# Minibinder variants against a Gemmiger 4Fe-4S protein

The target was the 4Fe-4S dicluster domain-containing protein from Gemmiger.

Target sequence: MLANAPAHAYRGQCTYCGHCKPCVANLDISMINKFYDLATMQPEVPATVQSHYELLEKTASACIDCHACESRCPFGVKIAERMKKTAELFGC

Starting binder: SMVRELRRMGMRVVNSARRKVARGEIGAREATRLADEIVELNKRLSRAAQSGDSRSVRRIMREIMRKMMELMRIINN

Predicted complex (target, then binder):
């Protein structure tokens, strides 16, 4: 990625690249972000998306708010806030 | 649905409490215990709702509401 142009195009947007690893709470942040993005494409969270999200080994509510992952994100995603929004959206 | 909205509200209170604990604005012990209990109850509520267990759904919803109110009092003190 070029330092200037591509970074602005994706600023604040998760590309599911995995550079946020490792998470001390063992969250699969890329997968959780995929569930959030999928669920927010529609007015209500589809029941199947809800059910599959709840099968995750660690849901977003397991986030300990340490922010360590954010220093590794090349796109500046506010991951801890995203985990809080995801936990709110799915209820866990 | 009423279940979805309650679970959302519960997580909102949990998130607020956890944020305040991390900032040192409230004591951690009771706030963390209540937050963890609400998360577990939300998971149990989801399972009860999926299985059509209306009696459990009502009981768990009341329990969540009680714990949310208790946690809100800690947050606001």
């Amino acid at each position: 990625m070029l330092a200037n142009a591509p970074a602005h195009a994706y600023r604040g947007q998760c590309t599911y690249c995995g550079h946020c690893k490792p998470c001390v709470a063992n969250l699969d942040i890329s997968m959780i972000n995929k569930f959030y993005d999928l669920a927010t494409m529609q007015p209500e969270v589809p029941a199947t998306v809800q059910s599959h999200y709840e099968l995750l080994e660690k849901t977003a509510s397991a986030c300990i708010d340490c922010h360590a992952c954010e220093s590794r994100c090349p796109f500046g995603v506010k991951i801890a806030e995203r985990m809080k929004k995801t936990a709110e959206l799915f209820g866990c | 649905s009423m279940v979805r909205e309650l679970r959302r509200m519960g997580m909102r209170v949990v998130n607020s409490a956890r944020r305040k604990v991390a900032r040192g604005e409230i004591g951690a012990r009771e706030a963390t215990r209540l937050a963890d209990e609400i998360v577990e109850l939300n998971k149990r509520l989801s399972r009860a709702a999926q299985s059509g267990d209306s009696r459990s759904v009502r009981r768990i919803m009341r329990e969540i509401m009680r714990k949310m109110m208790e946690l809100m009092r800690i947050i606001n003190n």

All structures and binding outcomes here were computed rather than measured, so they may be mistaken.

## Binder helix 1 and the target's Lys84–Gly91 stretch

Step 1, Met11→Arg/Arg12→Leu, was predicted to bind far worse than the starting design, which remained the baseline, meaning the best design so far. On binder helix 1, Met11 had rested against target Ala87, Glu88 and Gly91, while binder Arg12 had formed a salt bridge with that glutamate. The variant could not be placed reliably, so any explanation is an inference: it put a charge where a nonpolar chain had fitted and removed one that had a partner.

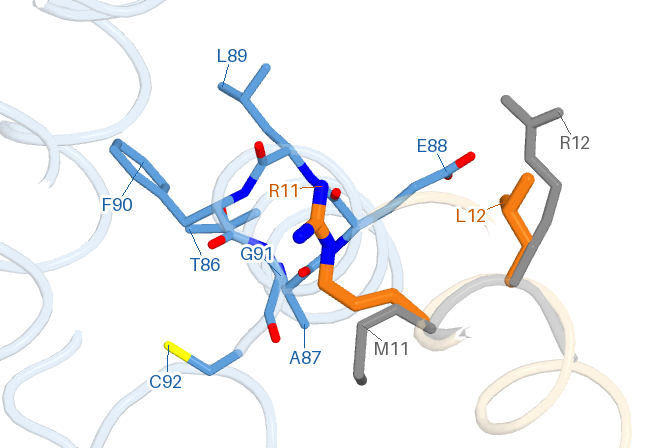
Met11→Arg/Arg12→Leu overlaid on the baseline pose, with old side chains gray, new ones orange and target residues, including Ala87, Glu88 and Gly91, blue. Throughout, dashed lines are the polar contacts of just the one model drawn; the text goes by what most predictions agree on, which may be fewer bonds.

Step 2, Arg12→His/Asn15→Asp, scored far below the baseline. Binder Asn15 had lain against target Lys84 and hydrogen-bonded to its backbone. Aspartate has nearly the same shape but lacks the amide donor, and histidine is shorter than arginine and mostly neutral. No dependable model emerged, but target Glu88 plausibly lost a positive partner and gained a repelling neighbour.

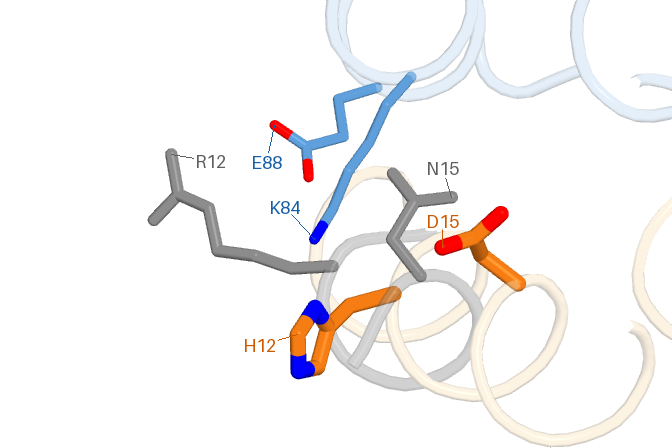
Arg12→His/Asn15→Asp beside target Lys84 and Glu88.

With Asn15→Glu/Arg18→Phe/Lys43→Gly in step 3, predicted binding was much weaker. The replacements removed the side chains that had bonded to the target backbone at Lys84 and Ser61, along with the lysine lying against target Cys92. Neither glutamate nor phenylalanine normally donates a side-chain hydrogen bond, and glycine tends to loosen a helix. With the pose uncertain, any of these could have contributed.

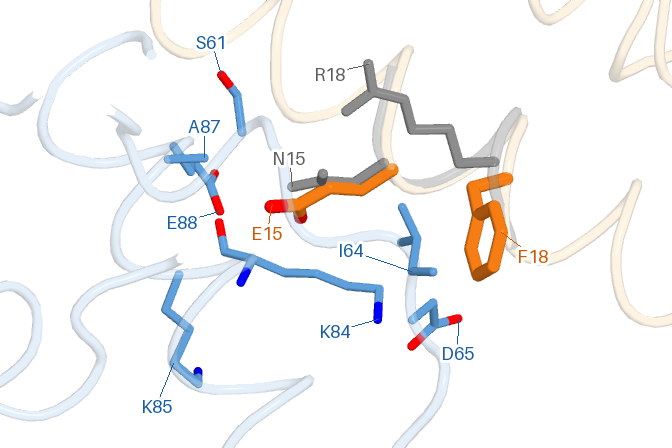
Asn15→Glu/Arg18→Phe on the baseline pose, near target Ser61, Asp65, Lys84 and Glu88.

Step 4 tried Arg4→Lys/Met11→Arg and scored far below the baseline, with no trustworthy binding geometry. Binder Arg4 had formed a salt bridge with target Glu44, and lysine at least preserved the charge. That made position 11 the likelier culprit, since an arginine pressed against the target's alanine and glycine would have to shed water at a cost.

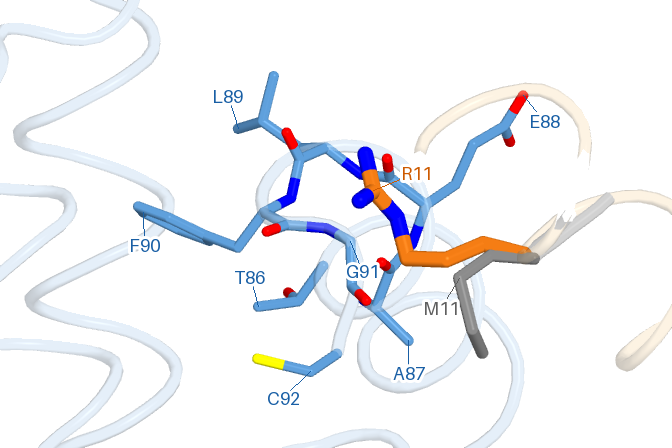
Met11→Arg superimposed on the baseline pose at target Ala87, Glu88 and Gly91.

## Around the target's Glu54, Ser61 and Asp65

Lys43→Leu/Ser46→Asp, step 5, was predicted to bind far worse. Both positions lay on binder helix 2, where Lys43 had touched target Cys92 and Ser46 had hydrogen-bonded to target Glu54. The new contacts could not be assigned, but aspartate would have brought a negative charge up to that glutamate while leucine removed a positive one nearby.

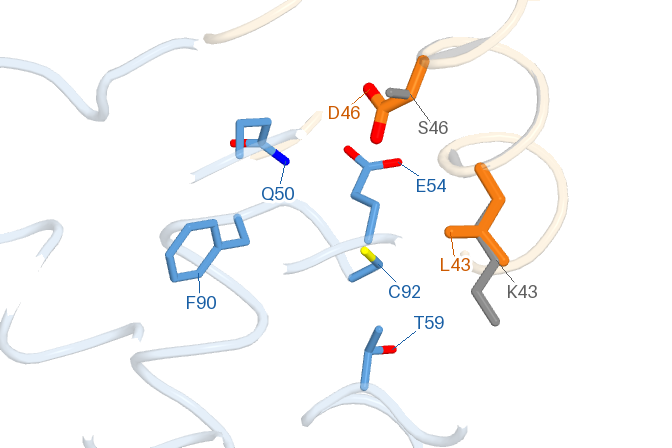
Lys43→Leu/Ser46→Asp laid onto the baseline pose beside target Glu54, Thr59 and Cys92.

Step 6 combined Arg8→Lys/Asn15→Asp/Val39→Tyr, and predicted binding was again far weaker. Binder Arg8 had leaned on target Glu88, and binder Val39 on target Ser61. The variant had no reliable pose. Losing the amide donor at position 15 was a possible cause shared with step 2, though tyrosine may also have crowded a space that suited valine.

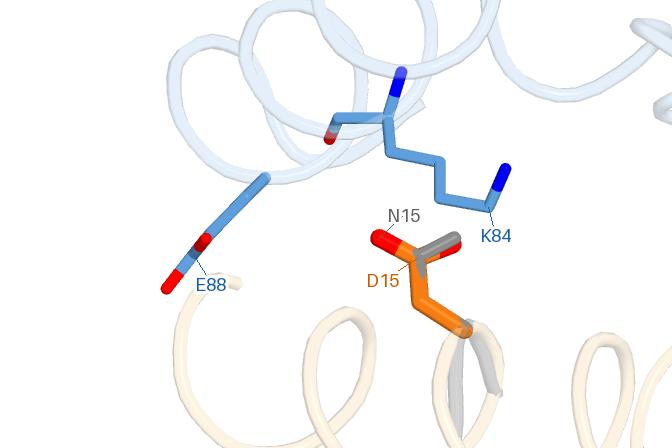
Asn15→Asp on the baseline pose, with target Lys84 and Glu88.

Step 7, Arg8→Met/Ala22→Ser/Lys43→Arg, scored above the baseline, and all three replacements were carried forward. Where the lysine had simply rested on target Cys92, binder Arg43 hydrogen-bonded to Thr59 and Ser61 of the target. Binder Met8 kept the packing against target Glu88, and Ser22, like the alanine before it, only grazed target Asp65. The unchanged binder Asn15 also gained a hydrogen bond to target Glu88. Arginine's broad, donor-rich head may have suited this polar patch, but its share of the gain was not isolated.

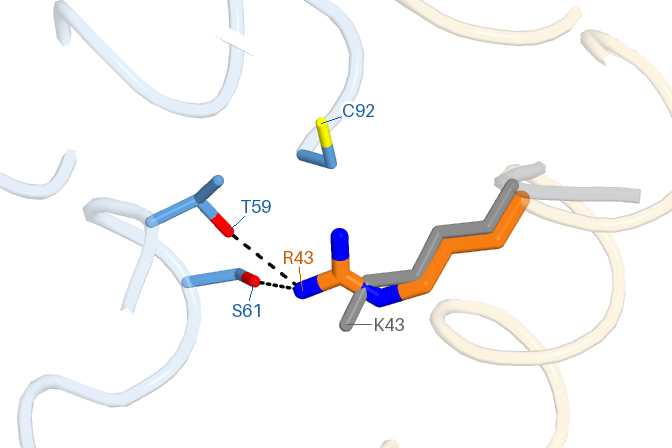
Lys43→Arg with target Thr59, Ser61 and Cys92.

In step 8, Arg4→His/Ser22→Arg was predicted to bind far worse than the new baseline. Binder Arg22 lay against target Asp65, forming a salt bridge and a bond to its backbone. However, binder Arg19 lost its salt bridge to target Glu81 and its packing on target Lys84, along with the like-charge proximity to that lysine. Binder Arg4 had by now only brushed target Val45, Gln50 and Leu89, and histidine brushed the leucine alone. The new ion pair may have come at the expense of the older one, though the contacts did not fully explain so large a drop.

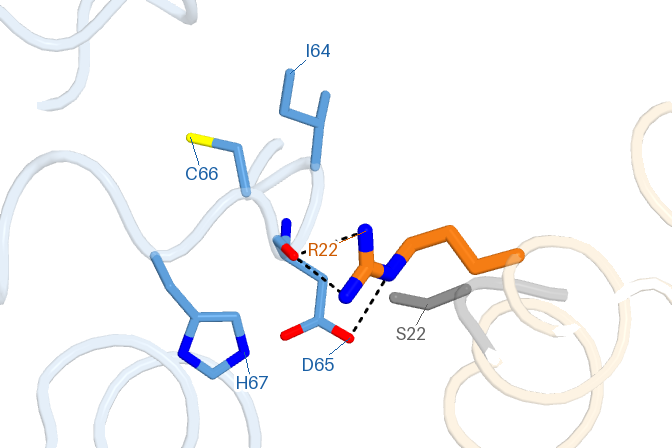
Ser22→Arg beside target Ile64, Asp65, Cys66 and His67.

## The target's Glu88 and the neighbouring Gly91 loop

Step 9, Arg12→Ile/Ser46→Trp, scored far below the baseline. Isoleucine could not replace the salt bridge from binder Arg12 to target Glu88, and its branched side chain is less suited to a helix. Tryptophan meanwhile replaced the hydroxyl that had bonded to target Glu54. Without a credible pose the effects could not be separated, although losing Arg12 was a feature shared with steps 1 and 2.

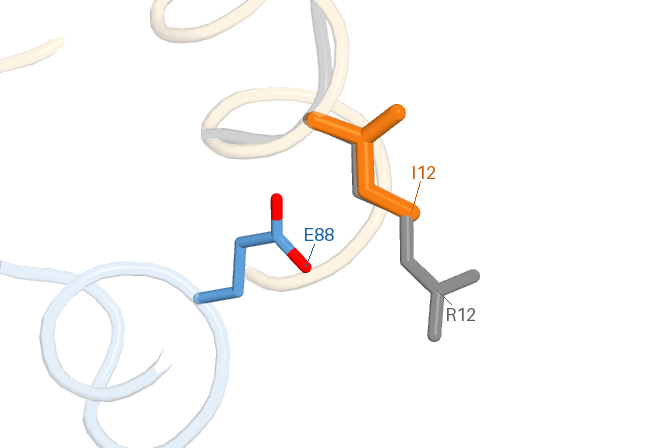
Arg12→Ile overlaid on the baseline pose next to target Glu88.

For Met11→Tyr/Ser46→Asn in step 10, predicted binding was much weaker, and the docking was uncertain. Methionine can bend to follow a surface such as that of target Ala87, Glu88 and Gly91, whereas tyrosine's rigid ring may not have fitted. Asparagine could also have altered the hydrogen bond from binder position 46 to target Glu54.

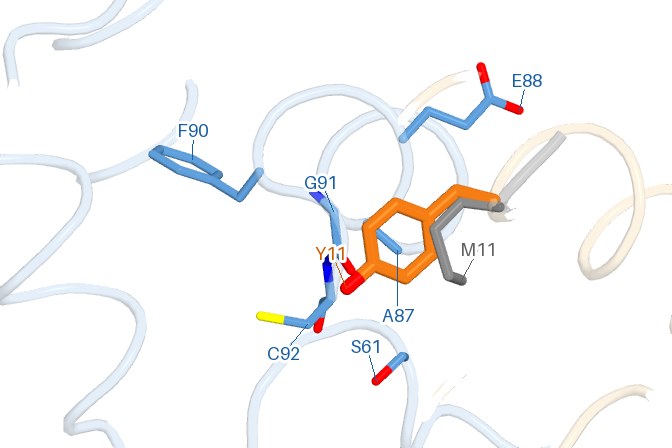
Met11→Tyr on the baseline pose, facing target Ala87, Glu88 and Gly91.

Step 11 made Arg4→Tyr/Val39→Leu/Asn42→Leu, which was predicted to bind far worse. Binder Asn42 had tied helix 2 to the backbone of target Gly91 with a hydrogen bond that leucine's side chain cannot make. Loop backbones often have free polar groups, and covering one without a partner is costly. That was a plausible cause, but no pose was firm enough to rule out crowding by the other replacements.

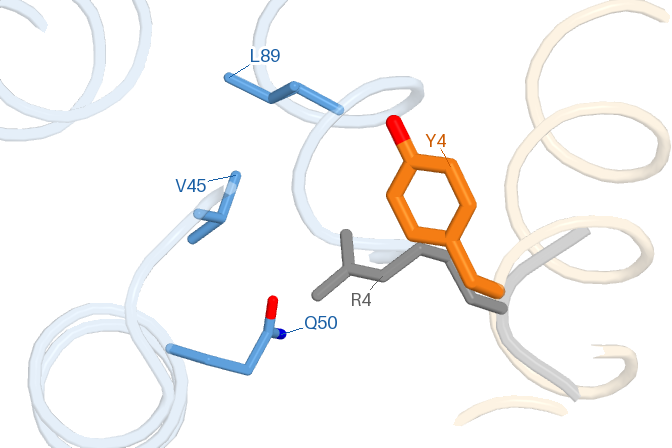
Arg4→Tyr superimposed on the baseline pose near target Val45, Gln50 and Leu89.

Met8→Arg/Asn42→Ala, step 12, scored far below the baseline and could not be placed with confidence. Position 8, against target Glu88, merely returned to its starting residue, which had been compatible with a defined interface. Suspicion therefore fell more on binder Ala42, which, like leucine in step 11, had no amide to offer the backbone of target Gly91.

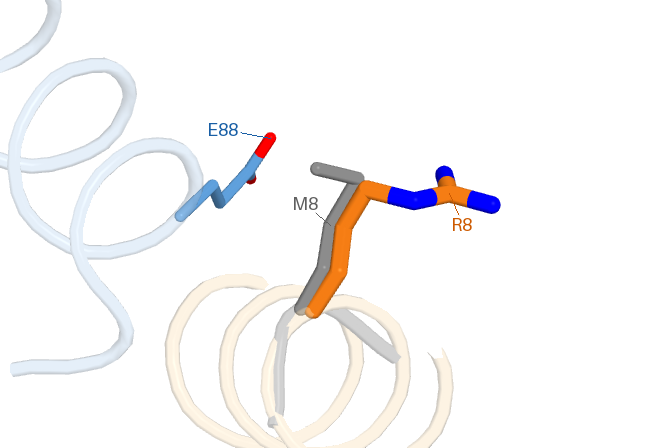
Met8→Arg laid onto the baseline pose beside target Glu88.

Step 13, Met11→Lys/Ser22→Tyr/Arg43→Gln, gave far weaker predicted binding and no dependable complex. Lysine resembles methionine in length and flexibility, so its charge was the more likely problem against target Ala87 and Gly91. The shorter glutamine may also have fallen short of target Thr59 and Ser61, while tyrosine added bulk near target Asp65.

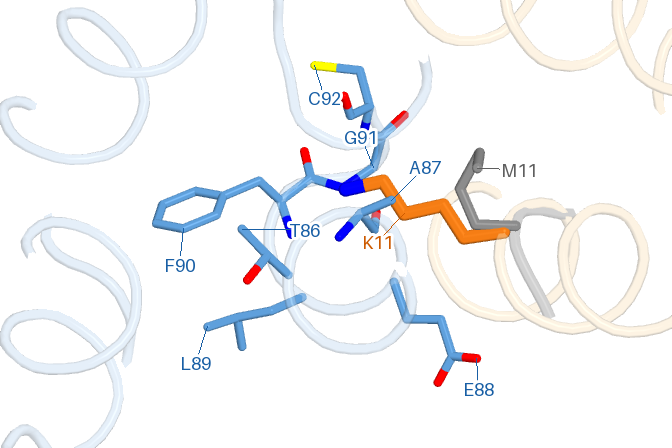
Met11→Lys on the baseline pose, with target residues Thr86 through Cys92.

In step 14, Met11→Glu/Arg18→Leu/Ser22→Asn was predicted to bind much worse. Glutamate would have brought a like charge up to target Glu88, and leucine could not keep the arginine's bond to the backbone of target Ser61. The pose was too uncertain to show what binder Asn22 did near target Asp65.

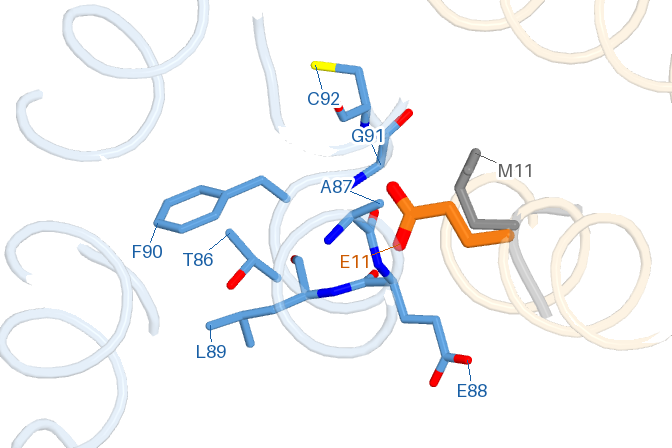
Met11→Glu overlaid on the baseline pose at target Ala87, Glu88 and Gly91.

## The flanks of the interface

Step 15, Arg4→Thr/Arg18→Leu, scored far below the baseline, with no settled binding mode. Binder Arg4 had made only glancing contact with target Val45, Gln50 and Leu89, whereas binder Arg18 had bonded to the backbone of target Ser61. Losing that bond seemed the likelier cause, although both replacements also removed positive charge facing a rather acidic site.

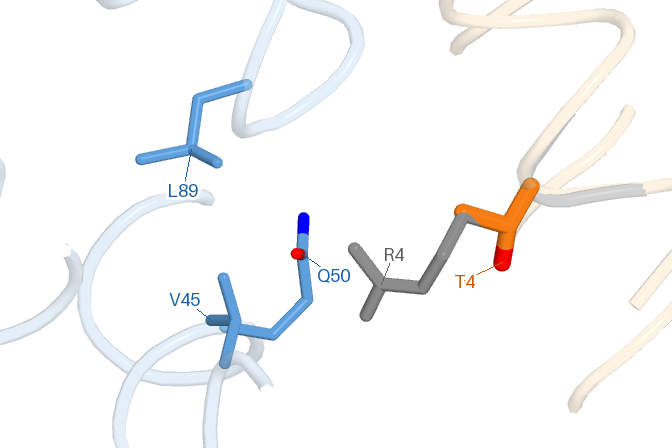
Arg4→Thr on the baseline pose, near target Val45, Gln50 and Leu89.

With Met8→Asn/Arg18→Trp in step 16, predicted binding was far weaker, and the new contacts were unresolved. Tryptophan has a donor, but one fixed in a bulky ring that may not reach the backbone of target Ser61 as arginine did. Asparagine also offered less surface to target Glu88 than methionine and is a poorer helix former.

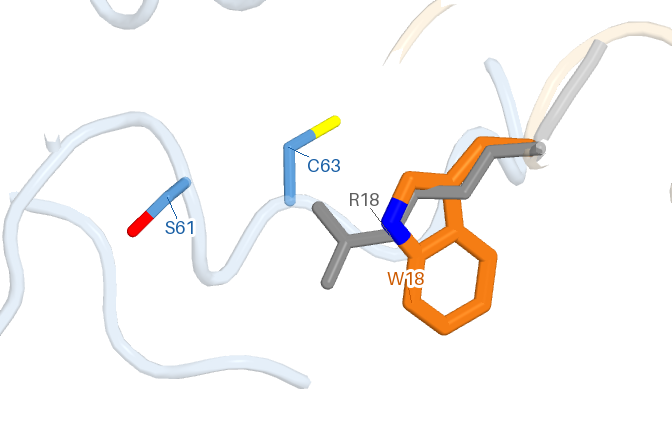
Arg18→Trp superimposed on the baseline pose beside target Ser61 and Cys63.

Step 17, Ser22→Asn/Ser46→Trp, was predicted to bind better and became the baseline. Binder Asn22 hydrogen-bonded to target Asp65, which serine had hardly reached. Binder Trp46 gave up the serine's bond to target Glu54 and instead lay across Gln50, Ser51 and Glu54 on a target helix. Binder Arg43 switched its hydrogen bonding from target Thr59 and Ser61 to the backbone of target Glu54. Longer reach at 22 and broader packing at 46 may both have helped.

Each replacement had already appeared in a poorly scoring variant, tryptophan in step 9 and asparagine in step 14. This suggested that the accompanying changes, at binder position 12 in one case and 11 and 18 in the other, had driven those losses.

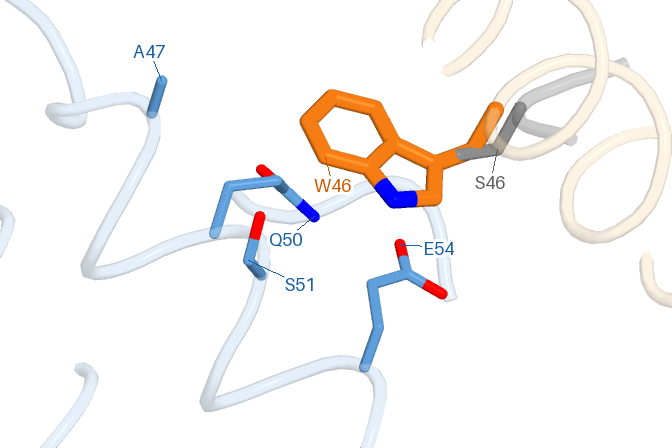
Ser46→Trp with target Ala47, Gln50, Ser51 and Glu54.

Step 18, Met8→Arg/Arg43→Lys, restored two starting residues and scored below the baseline. Binder Lys43 still rested on target Cys92, as the arginine had, but lacked its bond to the backbone of target Glu54. Position 8 only skimmed target Glu88 in either form, with arginine also brushing target Leu89. The contacts thus pointed to position 43, although it was not changed alone.

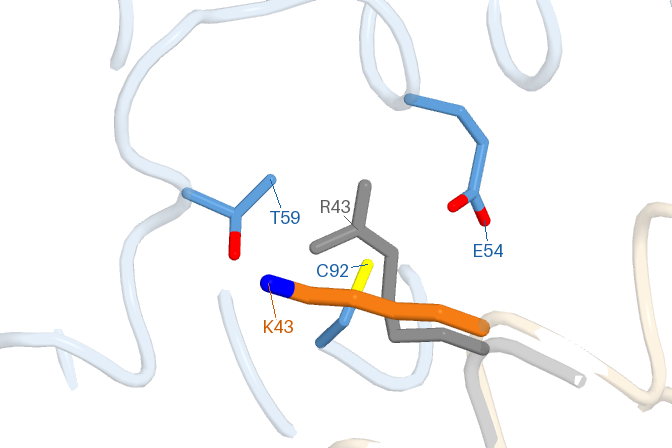
Arg43→Lys beside target Glu54, Thr59 and Cys92.

Arg4→Lys/Met11→Arg/Trp46→Glu, step 19, was predicted to bind far worse and yielded no reliable pose. In this baseline, binder Arg4 had bonded to the backbone of target Val45. Besides repeating the replacements of step 4, the variant exchanged the tryptophan's broad face for a carboxylate next to target Glu54, probably adding repulsion to lost packing.

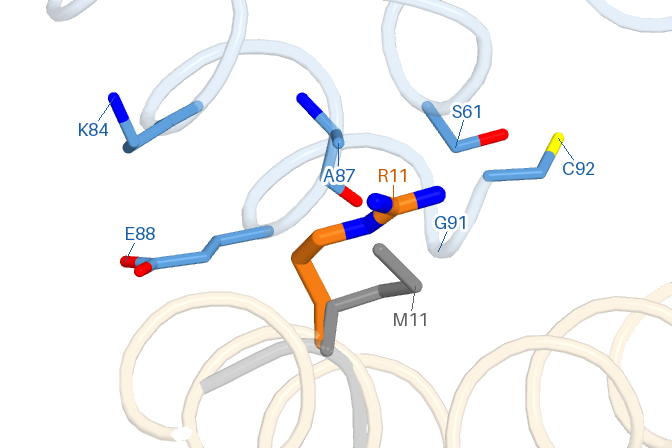
Met11→Arg laid onto the baseline pose among target Lys84, Ala87, Glu88 and Gly91.

## The whole interface

The best design was the one from step 17, which carried Arg8→Met/Ala22→Asn/Lys43→Arg/Ser46→Trp relative to the start. It scored far above the starting design, and its interface was predicted with confidence.

Final binder: SMVRELRMMGMRVVNSARRKVNRGEIGAREATRLADEIVELNRRLWRAAQSGDSRSVRRIMREIMRKMMELMRIINN

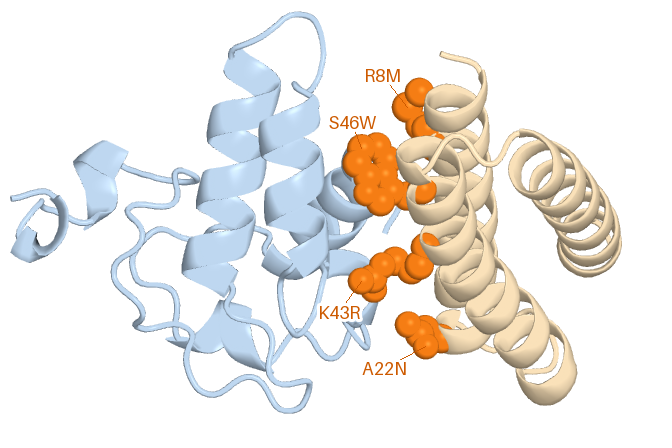
The final complex, with the target pale blue, the binder pale orange and the side chains that differ from the start as orange spheres.

On binder helix 1, the predictions favored a flexible, nonpolar Met11 against target Ala87, Glu88 and Gly91, surrounded by polar partners. Binder Arg12 and Arg19 paired with target Glu88 and Glu81, and binder Arg7, which was never varied, paired with target Glu54. Binder Asn15, Arg18 and, on helix 2, Asn42 supplied hydrogen bonds to the target backbone. Since replacements always came in groups, the importance of each position remained an inference.

Toward the edges, the predictions favored a compact amide at binder position 22 for target Asp65, arginine at 43 together with methionine at 8, and a broad aromatic ring at 46 against the target's Gln50–Glu54 stretch. They argued against charged or bulky aromatic residues at binder position 11, acidic residues at 15 or 46 near the target's glutamates, and giving up either the positive charge at 12 or the backbone-binding side chains at 18 and 42.